Substitutions in a minibinder against a DsrH family protein

The starting design was an 84-residue minibinder that lay with two helices against its target, a DsrH family protein from Methanothrix, or possibly one domain of it. Every structure here was computed, and every change in binding was predicted rather than measured.

Target sequence: MGPVVFLVDSPPYSYERAFGALNAAAVCLPIGSAVALYADGVYLALADQRGHLAGLLYAYPEIDVFAHEPSMAERGLLSCDLLDRVEMLDDLEFVERIKSFRAMVVM

Starting binder: MSKIEKYLEILERFLELLDEVEDEEEKQYVSKVFFTYLGENKSKEDEDSELYFNLDEAVERYKSFPNPNEKLLEFFEEVKKILS

Structure prediction before any mutation:
Amino acid sequence: MGPVVFLVDSPPYSYERAFGALNAAAVCLPIGSAVALYADGVYLALADQRGHLAGLLYAYPEIDVFAHEPSMAERGLLSCDLLDRVEMLDDLEFVERIKSFRAMVVM
Amino acid sequence: MSKIEKYLEILERFLELLDEVEDEEEKQYVSKVFFTYLGENKSKEDEDSELYFNLDEAVERYKSFPNPNEKLLEFFEEVKKILS
């Protein structure tokens, strides 16, 4: 039984997917879990999260969060105020990190 | 049994069954179904919120796959009873 990574590729304020991914990651904390931010999902990396998403991020600081840096750059987010906990990874680092998990689930 | 132990038990069982699934599209579908349902049940217990995910409908859709795993079908029925 090993760690699970949840891939979020849609913006957090428009869809339930980010909320679902964080809840699933919280359940999986005892075996290890992470949330991977790709494409439009990288908006979750912004420091100014609100509502239920902010609550989950605050409640579960143990959930690893990493973001696809090229997706961040394409959206102009590298100069924004970002969550301290988010690790930014280039293309190769991102793929290799995901491969290190027992399973990847697209939410 | 504590709720953490309950979730860990069904999580372990799901991951073992998932290893039996070879088709990647099938793996992604059943994983999304399971983890969405599991996560919503956790949110319900923590925040006293309503469940919006229709597990029965999602399982019916899984039955339309070419060769759905019978152990997974039985598992989803069992999880529904455990978390109800």
């Amino acid at each position: 039984m090993g760690p699970v990574v949840f891939l979020v590729d849609s913006p957090p304020y428009s869809y339930e997917r980010a909320f679902g991914a964080l809840n699933a990651a919280a359940v999986c904390l005892p075996i290890g879990s992470a949330v991977a931010l790709y494409a439009d999902g990288v908006y979750l990396a912004l420091a100014d999260q609100r509502g239920h998403l902010a609550g989950l991020l605050y409640a579960y600081p143990e959930i690893d969060v990493f973001a696809h840096e090229p997706s961040m750059a394409e959206r102009g987010l590298l100069s924004c105020d970002l969550l301290d906990r988010v690790e930014m990874l280039d293309d190769l680092e991102f793929v290799e990190r995901i491969k290190s998990f027992r399973a990847m689930v697209v939410m | 049994m504590s709720k953490i132990e309950k979730y860990l038990e069904i999580l372990e069982r799901f991951l073992e069954l998932l290893d039996e699934v070879e088709d990647e599209e099938e793996k992604q579908y059943v994983s999304k179904v399971f983890f969405t349902y599991l996560g919503e049940n956790k949110s319900k217990e923590d925040e006293d919120s309503e469940l919006y995910f229709n597990l029965d409908e999602a399982v019916e859709r899984y039955k339309s796959f070419p060769n759905p795993n019978e152990k997974l079908l039985e598992f989803f029925e069992e999880v529904k009873k455990i978390l109800s």

From the binder's first helix, Tyr7, Leu8 and Leu11 covered the target's Val27, Cys28, Pro30 and Ile31. Binder Glu12 and Leu15 met target Met1, and Asp19 formed a salt bridge with target Arg102. From the second helix, Gln28 hydrogen-bonded to the backbone of a target strand, Phe35 sat among target Phe6, Ala24, Cys28 and Val105, and Lys42 hydrogen-bonded to target Tyr60. Each mutant was built on the best design so far and compared with it. All substitutions were in the binder.

1. Gln28→Met + Ser31→Glu was predicted to be damaging, and the starting design stayed. Gln28 had hydrogen-bonded to the backbone of target Met104 and Val106, whereas methionine, lacking the amide, found no lasting partner. Ser31 had rested against target Val105, which glutamate only grazed. Lost hydrogen bonds and a charge beside a nonpolar surface could each have contributed.

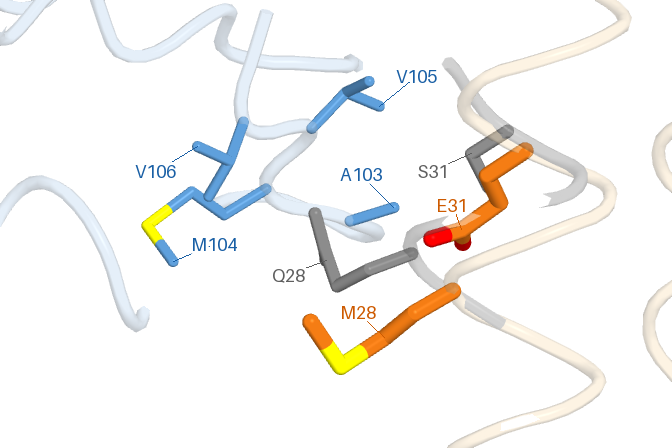
Gln28→Met + Ser31→Glu beside target residues Ala103 to Val106, with old side chains in gray, new ones in orange and the target's residues in blue. Throughout, dashed lines are the polar contacts of just the one model drawn; some don't hold up in repeat predictions, and the text doesn't count them.

2. Tyr7→Ile + Leu38→Lys came out far behind in the prediction and was dropped. The original residues, one from each helix, had both leaned on target Val27, and the mutant could not be placed reliably. A shorter side chain on one side and a charged one on the other probably made a poor cover for that valine.

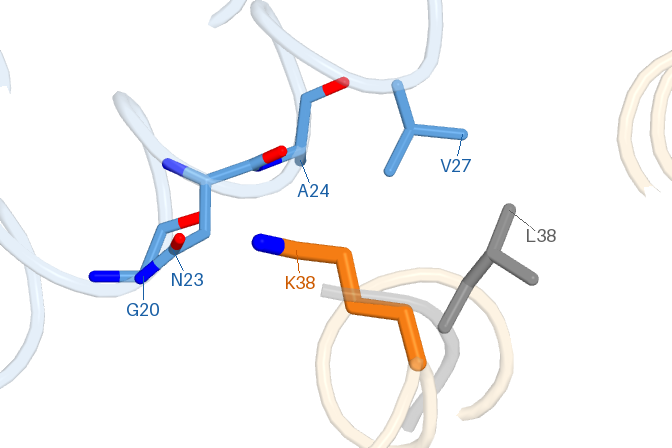
Leu38→Lys, overlaid on the earlier pose, with target Gly20, Asn23, Ala24 and Val27.

3. Leu15→Asp + Gly39→Ala was expected to be a much stronger binder and became the best design so far. Asp15 kept leucine's contact with target Met1 and formed a salt bridge with Arg102, where there had been a backbone hydrogen bond. Gly39 had only brushed the target's helix, but alanine's methyl group settled against its Gly20, Asn23 and Ala24. Binder Phe35 also reached target Met1. Charge pairing and a snugger fit were both plausible causes, and their shares could not be separated.

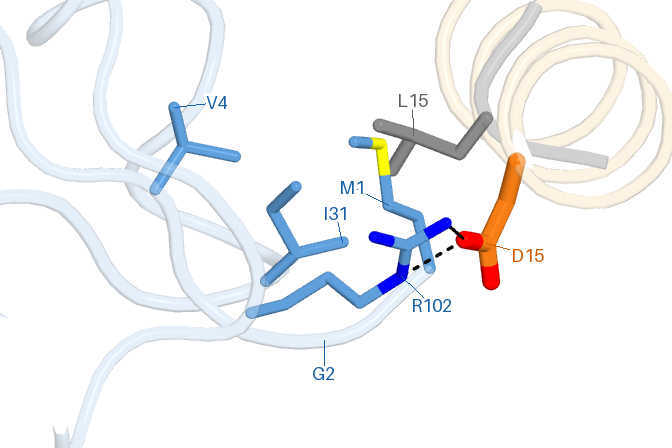
Leu15→Asp with target Met1, Gly2, Val4, Ile31 and Arg102.

4. Phe35→Tyr + Glu50→Asp was predicted to be tolerated, with no clear gain, and was not kept. Tyrosine held the ring's contacts with target Val4, Phe6, Cys28 and Val105, losing only Met1. In the binder's loop, the shorter Asp50 gave up glutamate's contacts with target Phe19 and His52. The pocket apparently had room for a hydroxyl, and those loop contacts seemed dispensable.

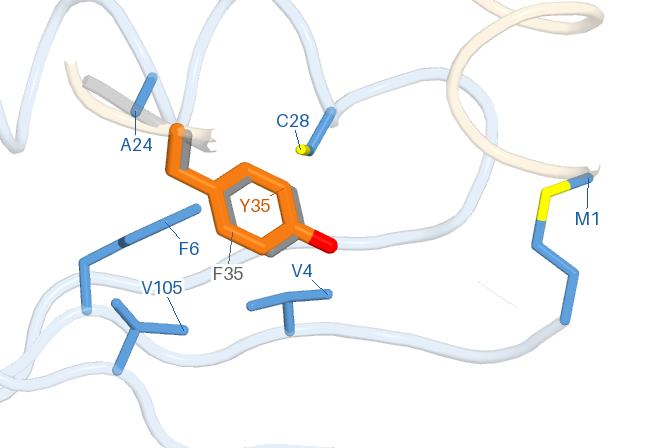
Phe35→Tyr among target Met1, Val4, Phe6, Ala24, Cys28 and Val105.

5. Val30→Ala + Glu50→Gly + Leu51→Tyr ranked far worse and was set aside. Position 30 had no lasting target contact either way. Gly50 lost target Phe19 and His52, while Tyr51 kept leucine's contacts with target Phe19 and Gly20 and added Glu16. Binder Gln28 also lost its hydrogen bond to target Met104. Since Asp50 had shed the same contacts harmlessly, a looser loop or weakened internal packing might have mattered more.

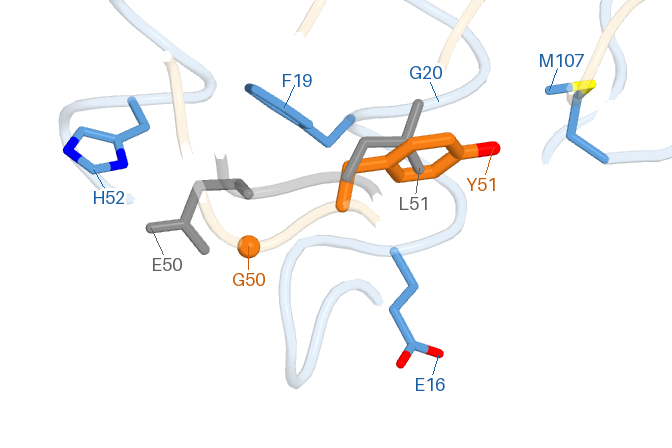
Leu51→Tyr + Glu50→Gly with target Glu16, Phe19, Gly20, His52 and Met107.

6. Ala39→Ile + Glu50→Ala was computed to be strongly unfavorable and went no further. No trustworthy arrangement of the complex emerged. Ala39 had fitted closely against target Gly20, Asn23 and Ala24, so a branched isoleucine was probably too bulky there, although the removal of Glu50 from beside target Phe19 and His52 could not be excluded as a cause.

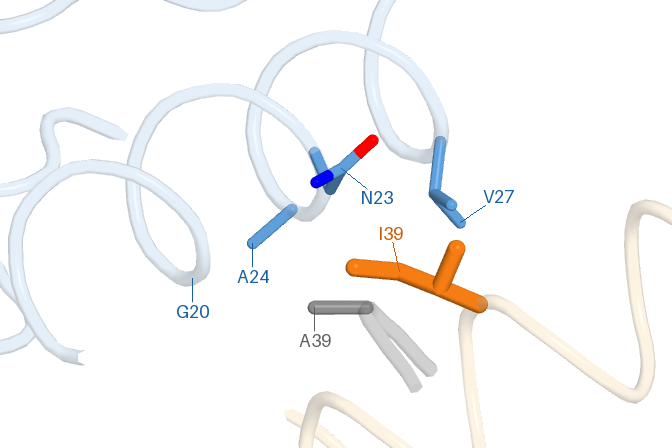
Ala39→Ile facing target Gly20, Asn23, Ala24 and Val27.

7. Leu18→Glu + Lys32→Ile was expected to be a far weaker binder and was discarded. Its position on the target became uncertain. Leu18 had only skimmed target Arg102, and Lys32 the stretch from Val105 to Met107, so the contacts did not explain the loss. Replacing a leucine with a charge may have disturbed the binder's own fold.

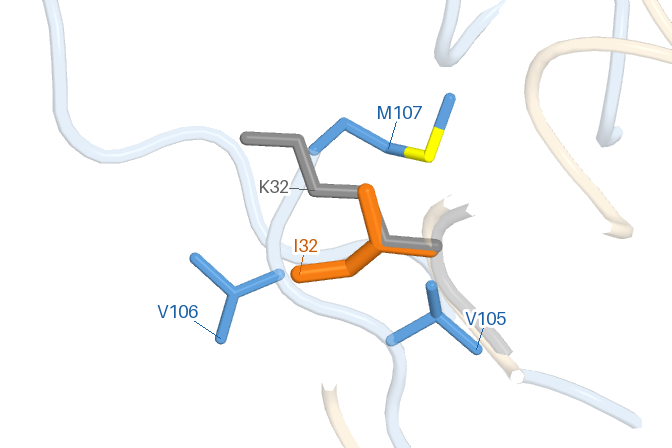
Lys32→Ile, superimposed on the earlier pose, beside target Val105, Val106 and Met107.

8. Glu12→Trp + Gln28→Tyr + Asp46→Val fell far behind in the prediction and was not retained. Glu12 and Gln28 had hydrogen-bonded to the backbone of target Met1 and Met104, respectively, while Asp46 had lightly touched target Asn23. The mutant had no dependable placement. Large rings may have been unable to reproduce those bonds to exposed backbone.

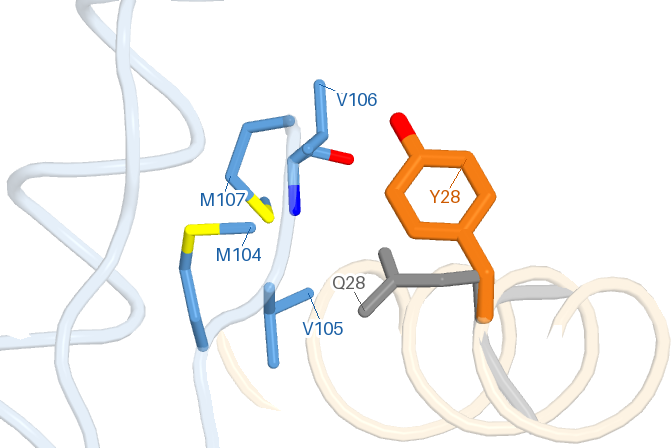
Gln28→Tyr, overlaid on the earlier pose, along target residues Met104 to Met107.

9. Phe14→Ile + Phe35→His + Glu50→Leu was predicted to be severely damaging and was abandoned. Phe14 had contacted target Met1, Phe35 had filled the pocket of target Met1, Val4, Phe6, Cys28 and Val105, and Glu50 had lain by target Phe19 and His52. How the mutant sat could not be established. Histidine, smaller and more polar than either phenylalanine or the tolerated tyrosine, was a likely suspect, though it was not tested alone.

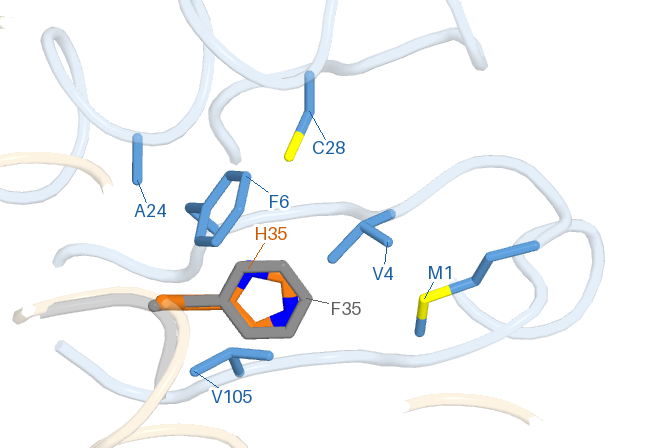
Phe35→His, set onto the earlier pose, among target Met1, Val4, Phe6, Ala24, Cys28 and Val105.

10. Glu12→Asp + Asp15→Tyr ranked worse, leaving the third mutant as the best design so far. The shorter Asp12 still touched target Met1 but no longer hydrogen-bonded to its backbone. Tyr15 lay against target Met1 and Arg102 without the salt bridge, and binder Phe35 lost Met1. Simple contact apparently did not make up for two polar interactions.

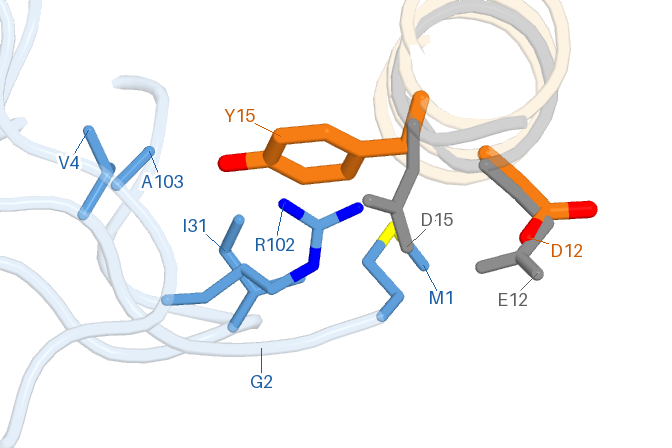
Asp15→Tyr + Glu12→Asp with target Met1, Gly2, Val4, Ile31, Arg102 and Ala103.

11. Leu8→Lys + Lys42→Met + Leu51→Met was computed to be highly unfavorable and was dropped. The binder adopted a different pose, with position 8 grazing target Val27 instead of Pro30 and Ile31. Met42 lay against target Asn23, Ala24 and Val27 but lacked lysine's hydrogen bond to Tyr60, and Met51 left target Phe19 and Gly20. Losing these neighboring anchors together may have let the binder move.

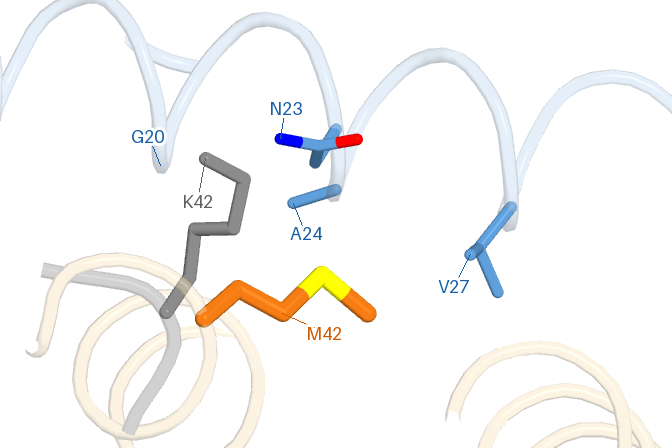
Lys42→Met, with the old binder overlaid on the new pose, beside target Gly20, Asn23, Ala24 and Val27.

12. Tyr7→Phe + Asp46→Tyr was expected to bind much more weakly and was not carried forward. The pose shifted, position 7 lost target Val27, and position 46 lost its faint contact with target Asn23. Binder Gln28 also let go of the target's Met104 backbone. The contacts did not reveal whether the missing hydroxyl or the added ring caused the shift.

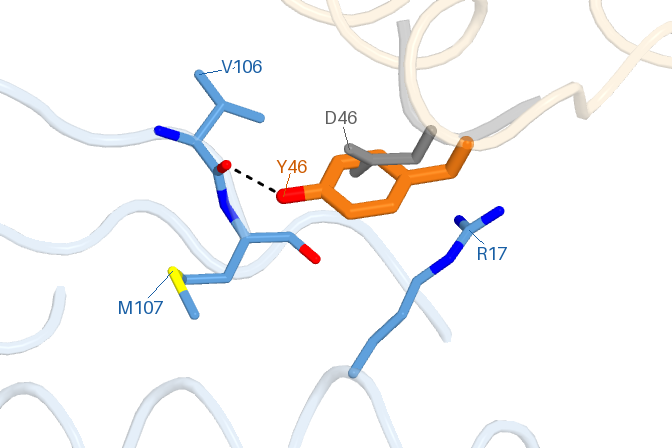
Asp46→Tyr, with the old binder overlaid on the new pose, near target Arg17, Val106 and Met107.

13. Asp15→Asn + Lys42→Leu came out far behind in the prediction and was discarded. No reliable complex was obtained. Asparagine kept aspartate's shape but lacked the charge that had paired with target Arg102, and leucine could not supply lysine's hydrogen bond to target Tyr60. The mutant thus gave up polar links at two separate sites, which probably accounted for the result.

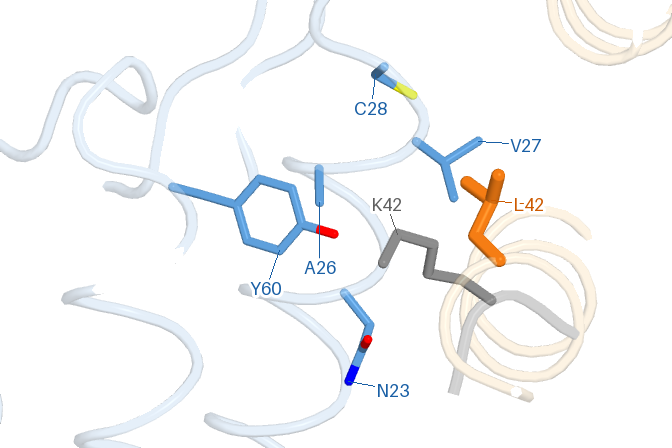
Lys42→Leu, superimposed on the earlier pose, with target Asn23, Ala26, Val27, Cys28 and Tyr60.

14. Lys42→Arg + Leu51→Tyr was predicted to be advantageous and became the best design so far. Arginine preserved lysine's contacts with target Asn23, Val27 and Tyr60, adding a hydrogen bond to Asn23 and packing against Tyr60. Tyr51 covered target Phe19 and Gly20 and extended to Glu16. Either could have helped. The same tyrosine had appeared in the fifth mutant, suggesting that its companions had been the trouble there.

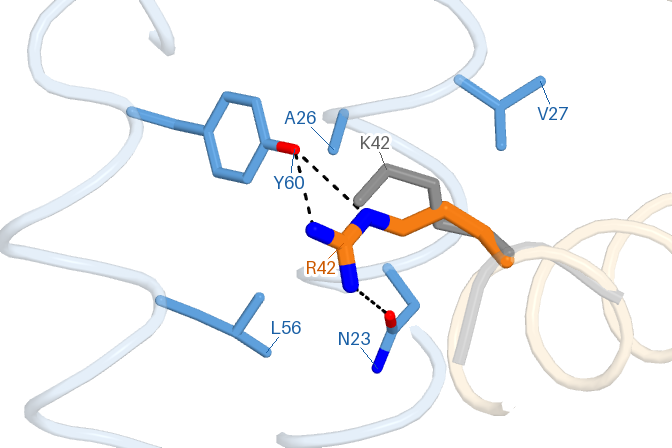
Lys42→Arg with target Asn23, Ala26, Val27, Leu56 and Tyr60.

15. Ser43→Leu + Glu47→Gln ranked far worse and was set aside. Leucine kept serine's contact with target Phe19 and added Asn23, while Gln47, previously without a steady partner, just reached Phe19. However, binder Ala39 lost target Gly20, and Tyr51 lost both Glu16 and Gly20. The larger residue at 43 may have wedged this part of the binder away from the target's helix.

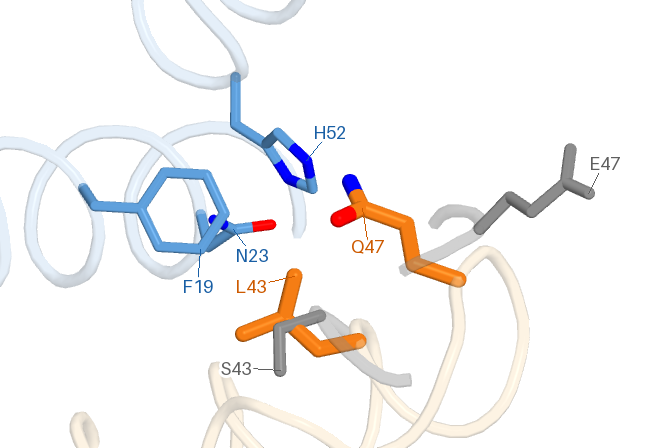
Ser43→Leu + Glu47→Gln near target Phe19, Asn23 and His52.

16. Ile4→Glu + Ser31→Leu + Arg42→Lys came out ahead in the prediction and took over as the best design so far. Position 4 made no lasting target contact before or after. Leu31 spanned target Ala103 and Val105, where serine had met only Val105, a sensible match for a nonpolar strand surface. Lys42 gave up arginine's extra interactions but kept the bond to target Tyr60, and binder Asp46 gained one to target His52. Leu31 was a plausible contributor, though not isolated, and arginine appeared unnecessary.

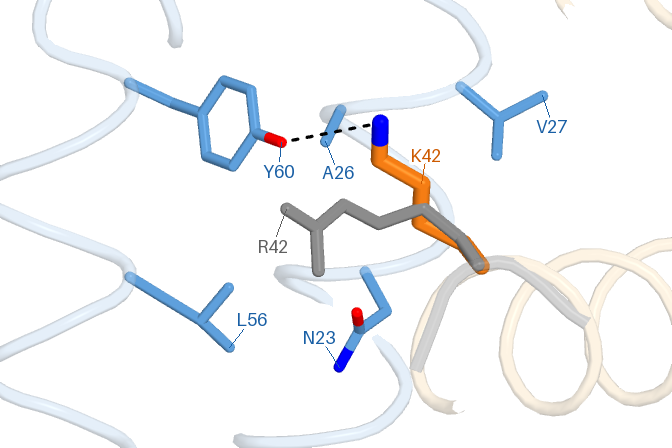
Arg42→Lys with target Asn23, Ala26, Val27, Leu56 and Tyr60.

17. Leu11→Gln + Lys32→Leu was computed to be very unfavorable and was not kept. The mutant could not be positioned with confidence. Leu11 had nestled against target Cys28 and Ile31, a nonpolar patch probably ill suited to an amide. Lys32 had only brushed target Val105 to Met107, yet both mutants that made it hydrophobic fared badly, so it too might have mattered.

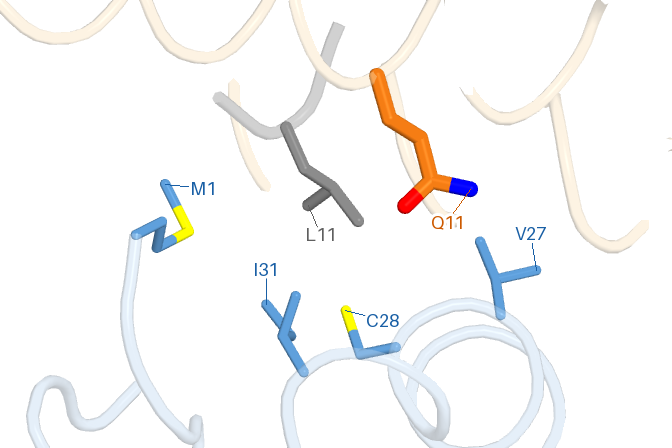
Leu11→Gln with target Met1, Val27, Cys28 and Ile31.

The best design overall was the sixteenth mutant, which carried Ile4→Glu + Leu15→Asp + Ser31→Leu + Gly39→Ala + Leu51→Tyr. It was predicted to bind far better than the starting design, with a confidently modelled interface.

Final binder: MSKEEKYLEILERFDELLDEVEDEEEKQYVLKVFFTYLAENKSKEDEDSEYYFNLDEAVERYKSFPNPNEKLLEFFEEVKKILS

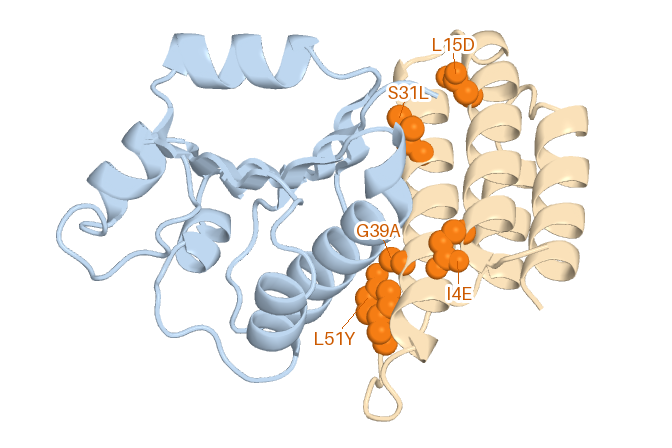
The final complex, with the target in pale blue, the binder in pale orange and side chains that differ from the start as orange spheres.

Because substitutions always came in groups, the preferences at single positions remained inferences. The predictions favored a hydrophobic center, with phenylalanine or tyrosine at binder position 35 in the pocket around target Phe6 and Val105, and leucine at 31 over target Ala103 and Val105. Binder Tyr7, Leu8 and Leu11 covered the patch from target Val27 to Ile31. Along the target's Phe19 to Ala24, they favored small side chains, alanine at 39 and serine at 43, with tyrosine at 51 lying across target Phe19 and Gly20.

Around that center, the predictions favored polar anchors: Asp15 and Asp19 for target Arg102, Glu12 and Gln28 for the backbone of target Met1 and Met104, and lysine or arginine at 42 for target Tyr60. They argued against removing those anchors, adding bulk at 39 or 43, and putting polar or charged side chains in place of the binder's hydrophobic contacts with the target's nonpolar patches.